The binder covered a mixed surface on a GNAT family acetyltransferase from Peptostreptococcaceae, where strands with accessible backbone groups lay among helices and loops bearing nonpolar and charged side chains. All complexes described here were modelled, and the binding outcomes were predicted from them, not measured.

Target sequence: MFKIKHFNDLTVEEFYEIAKARYEVFACEQHIFEENDFDDTDKVSYHVFSYDNDKIVAYLRIIPKEFSYYENTGIGRVLVLKEYRRSGLAKKMVYFAIDFITEILKEDSISLSAQEYISSLYEKCGFIAVSDVYLEVGIPHVEMEYNKFRDIKVLMEKNNPSEYPKFDLPEGFSLVKYKDGYEKDWAKIQTDLEQFESIDEALKCFKDTFLDVTDDVYKKCFFIQNKDGKNIATASIWNGNHFGKTLQRIHWVAVSKEYQGLGLAKSLVSAALDVFNELGFKDYIYLTSQVSSYKALNIYSKFGFIPYTDKMPINWDMDEKEFEKETKYAWKQINLLSKKK

Starting minibinder, 92 residues: GSSSYYLNDNRDHTRMMRKFRRVKPLVQEYLERNGLDPSDDGSGDDDDHPDDPPVAKKLRKLLRQQREAASAEDPDAEKLERQILRILRENE

Modelled complex:
Amino acid sequence: MFKIKHFNDLTVEEFYEIAKARYEVFACEQHIFEENDFDDTDKVSYHVFSYDNDKIVAYLRIIPKEFSYYENTGIGRVLVLKEYRRSGLAKKMVYFAIDFITEILKEDSISLSAQEYISSLYEKCGFIAVSDVYLEVGIPHVEMEYNKFRDIKVLMEKNNPSEYPKFDLPEGFSLVKYKDGYEKDWAKIQTDLEQFESIDEALKCFKDTFLDVTDDVYKKCFFIQNKDGKNIATASIWNGNHFGKTLQRIHWVAVSKEYQGLGLAKSLVSAALDVFNELGFKDYIYLTSQVSSYKALNIYSKFGFIPYTDKMPINWDMDEKEFEKETKYAWKQINLLSKKK
Amino acid sequence: GSSSYYLNDNRDHTRMMRKFRRVKPLVQEYLERNGLDPSDDGSGDDDDHPDDPPVAKKLRKLLRQQREAASAEDPDAEKLERQILRILRENE
């Protein structure tokens, strides 16, 4: 059972036992003598600790954001006494601290400097390395961040739509335009990827979006077929008005789960740009997506799509005052998730 | 699981299309109640129903315009919804 107390709420006995545990691990075991282990940061921190009988066996401190060396709330002085290691106690304690910071302090981001040899512990807790290895008191360290996941909407634009790499379809696949009846496959693909609650809802969306409008589904919606002629992936270019004028966007990009990881998404994006240019569009092209699609966002980047971070787009379900902050956080998450393979 | 999802954000699109779905049957009901052809797939021009009363012609035009706006995620879809509902209320 972990206890958490601000410094001002610690008893003398609690701080004495904290001091003993920190001295045993950082001084006696690790030989860290170049700096005093105790500093005035202790006085502004929350202290997390666990007893076994009358002895503190696990400890860390949480440094409030306003007093942190980092831009984020910090964690430091993480220890577990030697005889209590390899029991999952450290991982449980780090999860307890994350929960307090995110749910009680209402902070999305946490920073720490991990000794390199133990960085895998923090990775299992959702931390991602954000620096190269460096020396601190002669010991290798790496800076790590935890960022609470929020599936924030993002937009990417491509200002040079005639200049892009071409990716041929893998062997055994073919590209075809929409034909009457293909909406059934579209609906299944999108529903299996959880875009709709049911195939019937997806079919209604297809009819209402693509049929009987001036935009031309027969020219703008396309599919990848497997060797048996089954439609297993789809994309479209389509009218969009997120910038106060009618532009083309890449829309409804989807690959059936069984066919993911084969390079088909690159082929769909290449085909979308082919269609855009074949139809004679001259303005820029864009797309909307979200943080959870970071693998697709990396693919779009290879085609020259760049993050949009200027004025909030039209039809964007977000408080305009929060747009800059939320977009910055979204792209930080995307970049970090992309490095985590 | 851990499968890659190649999805665009379609939440705002779905929201816009729901507004179209709400008003379309109301316009169709008005047309039927007045003995007019309720079929409007949004592909015709203003003269497809030359014998319609002016209110019906206006409703068909607004519905077509709303579908186009919703399909493009144009916020005018909301303005057009309000116009359609106002005309329907005024001609109950």

Each round modified the best design so far, called the baseline. Round 1 combined A72L and E73L. Binder Ala72, ending helix 2, touched target Asn239 and Asn241, while binder Glu73 formed a salt bridge with target Arg249 and hydrogen bonds with His242 and Asn315. As a result of the pair, predicted affinity fell sharply, and both were discarded. No reliable binding pose emerged, possibly reflecting lost polar bonds or crowding at position 72.

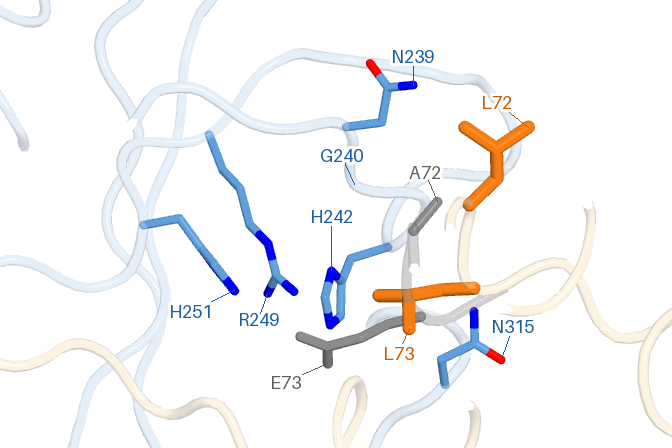
A72L and E73L near target Asn239, His242, Arg249 and Asn315, with old side chains gray, new ones orange and target residues blue. Dashes in these pictures mark polar contacts in a single prediction; only those that persist from model to model count as bonds in the text.

Round 2 made H13Q and T14I in helix 1. Binder His13 touched target Thr209, His251 and Trp252, whereas binder Thr14 had no consistent partner. Introducing both gave a large improvement in predicted binding and a new baseline. Gln13 hydrogen-bonded to target Trp252, and Ile14 rested against the same residue. A polar and a nonpolar partner plausibly suited the indole ring, although their contributions were not separated.

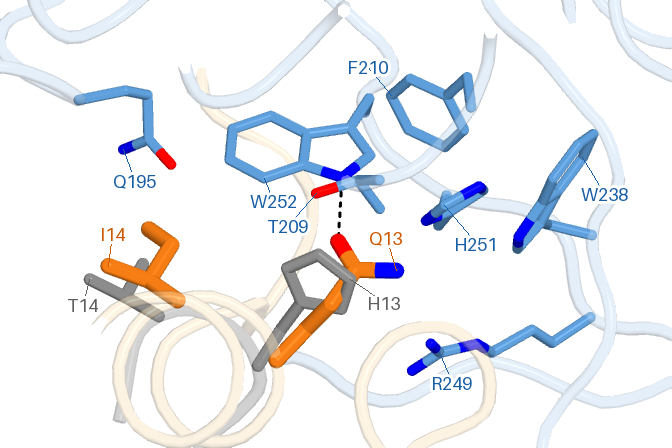
H13Q and T14I beside target Thr209, His251 and Trp252.

Round 3 paired L7A with R67L. In the binder's N-terminal loop, the Leu7 backbone bonded to target Ser289; in helix 2, Arg67 contacted target Asp212 and Val213. The variant behaved as a weaker binder in the model and was dropped. Ala7 made a backbone hydrogen bond with target Val253, but Leu67 only grazed the arginine's partners. Either shorter side chain could have cost packing.

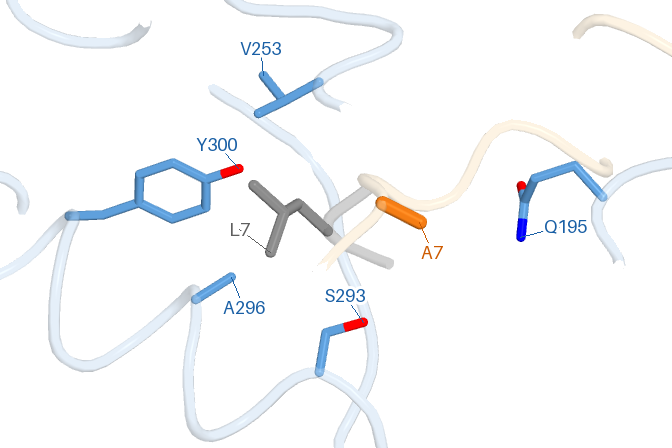
L7A among target Val253, Ala296 and Tyr300.

Round 4 tested N8L and N10W. Binder Asn8 hydrogen-bonded to the target backbone at Ile250, Trp252, Val253 and Thr288, and binder Asn10 lay against target Trp252. With these substitutions, computed affinity dropped steeply, and the baseline stood. The binder could not be placed with confidence. Leucine cannot reproduce an amide's hydrogen bonds, a likely cause, though the tryptophan's bulk may also have interfered.

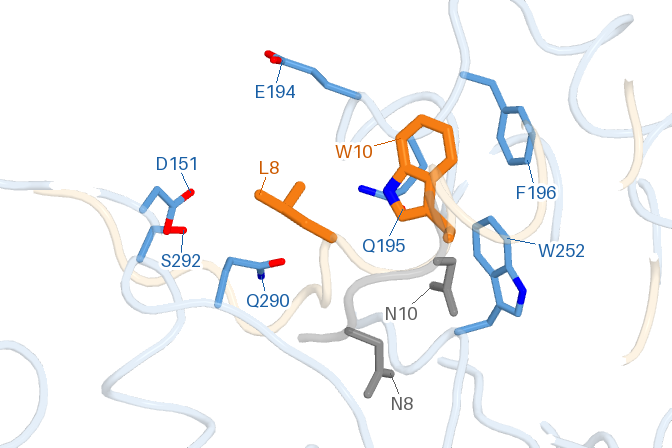
N8L and N10W laid onto the earlier design's pose, near target Gln195, Trp252 and Gln290.

Round 5 introduced Q13R and R21L. Binder Gln13 touched target Thr209 and Trp252, and binder Arg21 formed a salt bridge with target Asp208. What followed was a severe decline in predicted binding, so neither was kept. The model found no dependable arrangement. A positive charge near target Arg249 may have been unfavorable, and the leucine's share was unknown.

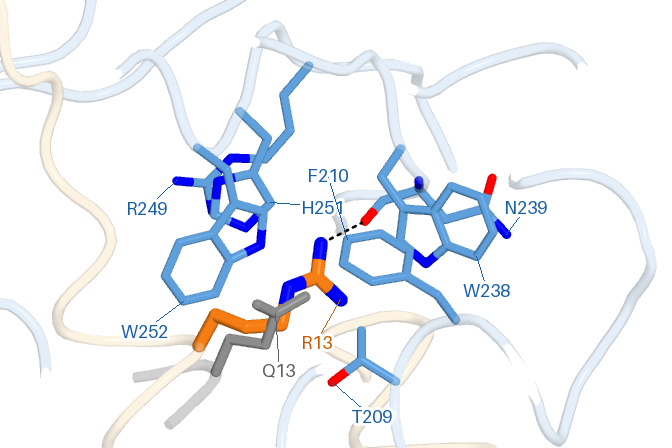
Q13R near target Thr209, Arg249 and Trp252.

Round 6 combined M17Q and E73G. Binder Met17 lay against target Asp208 and Thr209, while binder Glu73 engaged target His242, Arg249 and Asn315. The variant was modelled as a much poorer binder and set aside. Gln17 hydrogen-bonded to target Thr209, but Gly73 scarcely reached target Asn315. Loss of the carboxylate would explain both this result and round 1, although neither isolated it.

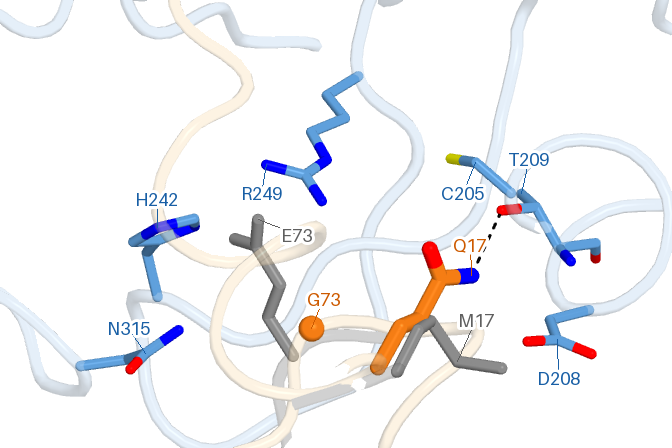
M17Q and E73G with target Asp208, Thr209, His242 and Arg249.

Round 7 tested L7F alone, where the binder's leucine held target Ser289 through its backbone. Predicted affinity rose as a result, and the variant became the baseline. Phe7 kept that bond and added packing against target Val253, Ala265 and Ala296. The ring probably filled this nonpolar pocket better than leucine, or the alanine tried earlier.

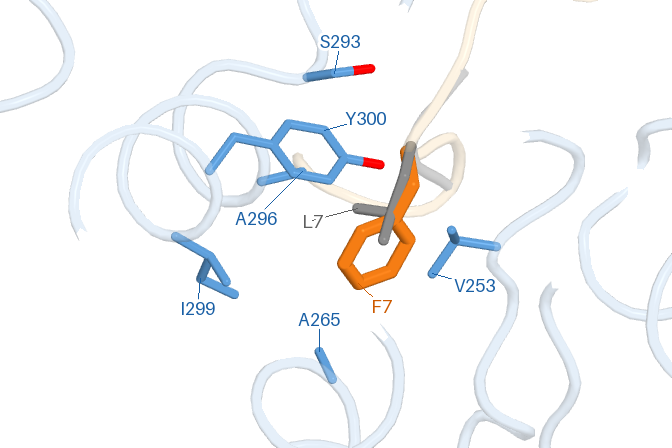
L7F among target Val253, Ala265, Ala296 and Tyr300.

Round 8 made R21M and S39D. Binder Arg21 paired with target Asp208, and binder Ser39, in a loop, had no lasting contact. Introducing the two improved modelled binding, and both were carried forward. Met21 settled against target Lys204, Asp39 remained unengaged, and binder Gln13 moved its hydrogen bond to target Arg249. Removing a positive charge beside the lysine may have helped, but a role for Asp39 could not be excluded.

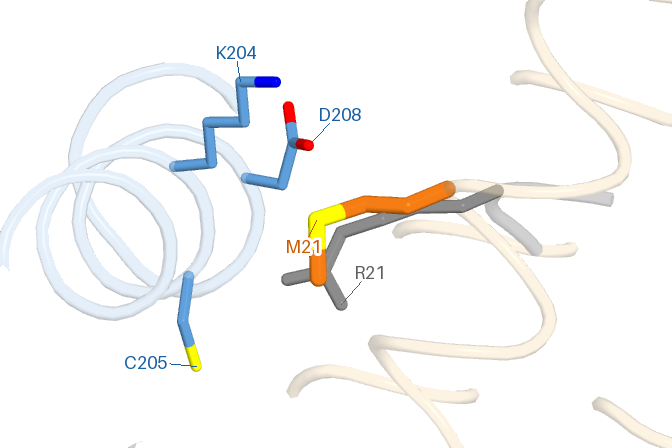
R21M beside target Lys204, Cys205 and Asp208.

Round 9 brought P25A and E32K to helix 1, where neither original residue regularly touched the target. The variant behaved as an improved binder in the prediction and replaced the baseline. Neither new residue made steady contact, though binder Arg67 gained a salt bridge with target Asp208. Removing proline may have steadied the helix, or the charge reversal may have suited the target's acidic patch.

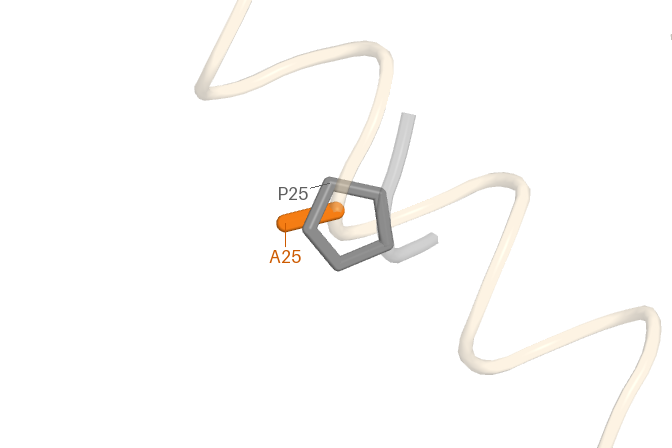
P25A, with no target residue close enough to be drawn.

Round 10 tested M21S, at a binder methionine that lay against target Lys204 and Cys205. Computed affinity roughly held, and the baseline was retained. Ser21 had no stable partner, suggesting that the methionine's packing contributed little.

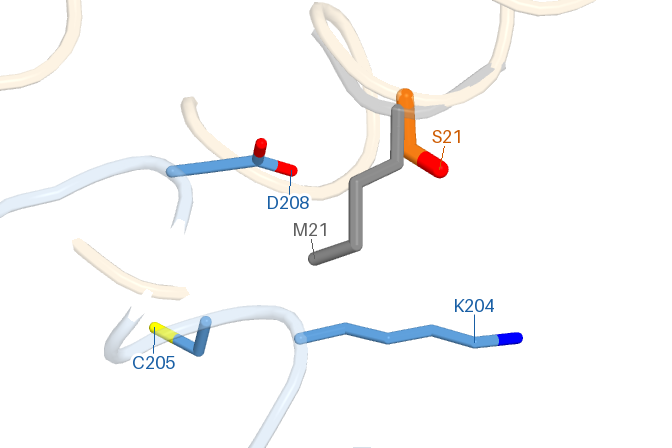
M21S near target Lys204, Cys205 and Asp208.

Round 11 paired M21Y with D74V. Binder Met21 touched target Lys204 and Cys205, and binder loop residue Asp74 touched target Asn241. The pair produced a large decline in predicted binding and was rejected. Tyr21 hydrogen-bonded to target Lys204, Cys205 and Asp208, and Val74 still met Asn241, but binder Lys24 lost its salt bridge to target Asp208. The ring may have disturbed its neighbors, though the contacts did not clearly explain so large a loss.

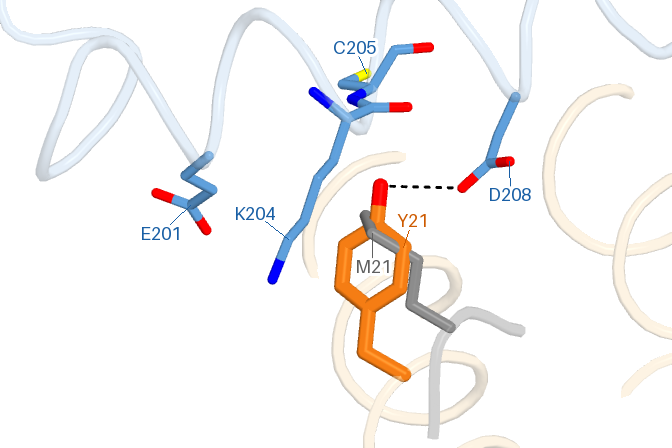
M21Y with target Glu201, Lys204, Cys205 and Asp208.

Round 12 made S4I in the binder's N-terminal loop, where serine only brushed target Ser292. The variant was predicted to be about equivalent to the baseline and was not adopted. Ile4 reached target Leu193, Glu194 and Lys257, while binder Phe7 lost contact with target Ala254, so gains and losses may have cancelled.

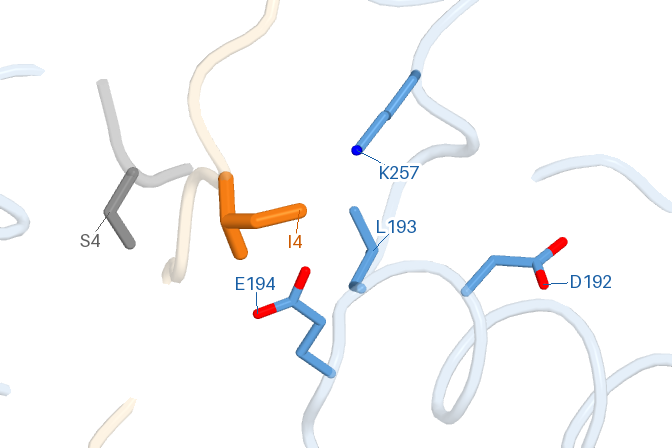
S4I beside target Leu193, Glu194 and Lys257.

Round 13 combined M16N and S71V. Binder Met16 lightly touched target Asn315, and binder Ser71, in helix 2, hydrogen-bonded to target Thr209, Trp238 and Arg249. As a result of these substitutions, expected affinity decreased greatly, and both were dropped. Asn16 found no partner, and Val71 rested on target Thr209 and Trp238 without hydrogen bonds. The missing hydroxyl seemed the likelier cause, but was not tested alone.

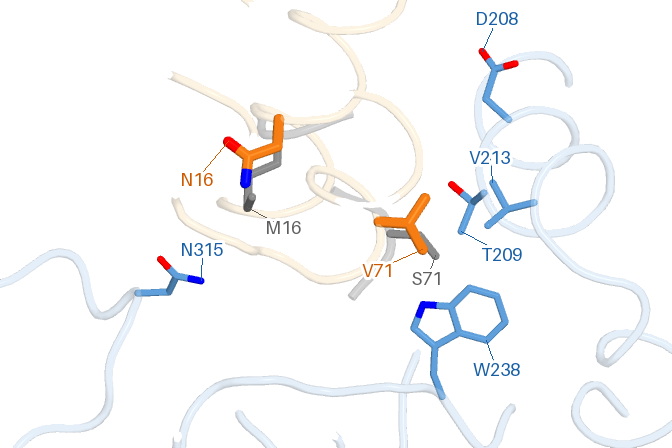
M16N and S71V near target Thr209, Trp238 and Asn315.

Round 14 tested I14M and R67N. Binder Ile14 packed against target Gln195, Phe196 and Trp252; binder Arg67 paired with target Asp208 and touched Asp212 and Val213. Introducing both brought a steep decline in modelled binding, leaving the baseline unchanged. Met14 lost target Gln195, and Asn67 made only a hydrogen bond to the backbone of target Asp208. Lost charge pairing, poorer packing or both could have been responsible.

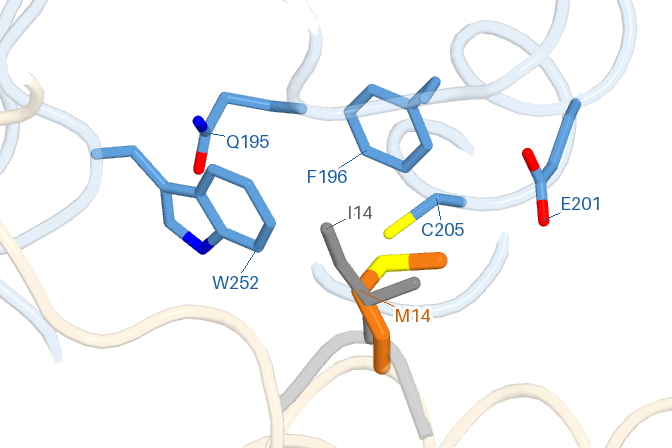
I14M among target Gln195, Phe196 and Trp252.

Round 15 applied R67F alone to the binder arginine spanning target Asp208, Asp212 and Val213. The variant behaved as a severely compromised binder in the model and was discarded. Phe67 lay against target Thr209 and Val213 without a salt bridge, and binder Ser71 lost its hold on Thr209. Together with the leucine and asparagine variants, this suggested that the acidic patch preferred a long, positive side chain.

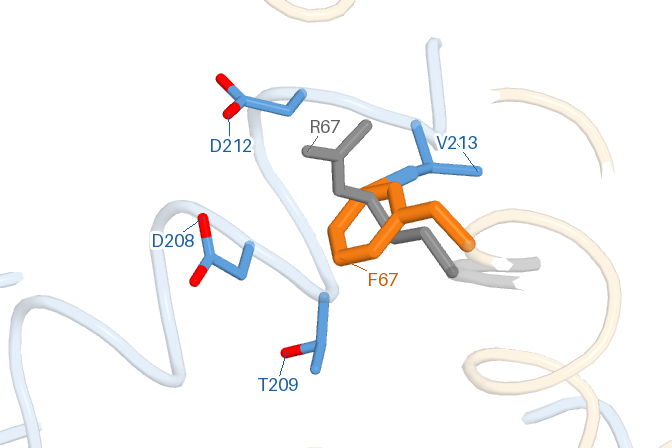
R67F beside target Asp208, Thr209, Asp212 and Val213.

The best design overall came from round 9 and carried L7F, H13Q, T14I, R21M, P25A, E32K and S39D. It was predicted to bind far better than the start, with a confidently modelled interface.

Final sequence: GSSSYYFNDNRDQIRMMRKFMRVKALVQEYLKRNGLDPDDDGSGDDDDHPDDPPVAKKLRKLLRQQREAASAEDPDAEKLERQILRILRENE

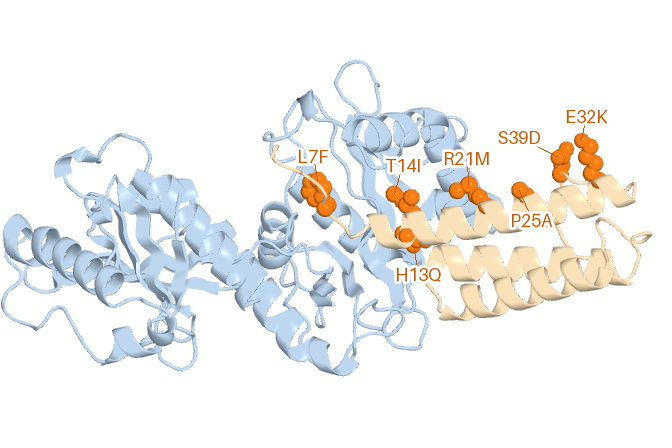
The whole final complex, with the target pale blue, the binder pale orange and side chains that differ from the start as orange spheres.

Overall, the predictions favored phenylalanine at binder position 7, in the pocket formed by target Val253, Ala265 and Ala296, and a neutral amide at 13 together with a branched nonpolar residue at 14, around target Trp252. They also favored arginine at binder position 67, facing target Asp208 and Asp212. Paired substitutions gave less direct support for keeping binder Asn8 against the target's strand backbone, a small hydroxyl side chain at 71 and a carboxylate at 73 for target Arg249.

Binder position 21 accepted methionine or serine, and binder Ala25 with Lys32 was favored despite lacking steady contact. The models argued against trading the polar anchors for nonpolar residues and, less certainly, against arginine at 13, tryptophan at 10 or tyrosine at 21. Extra contacts alone, as at binder position 4, brought no predicted gain.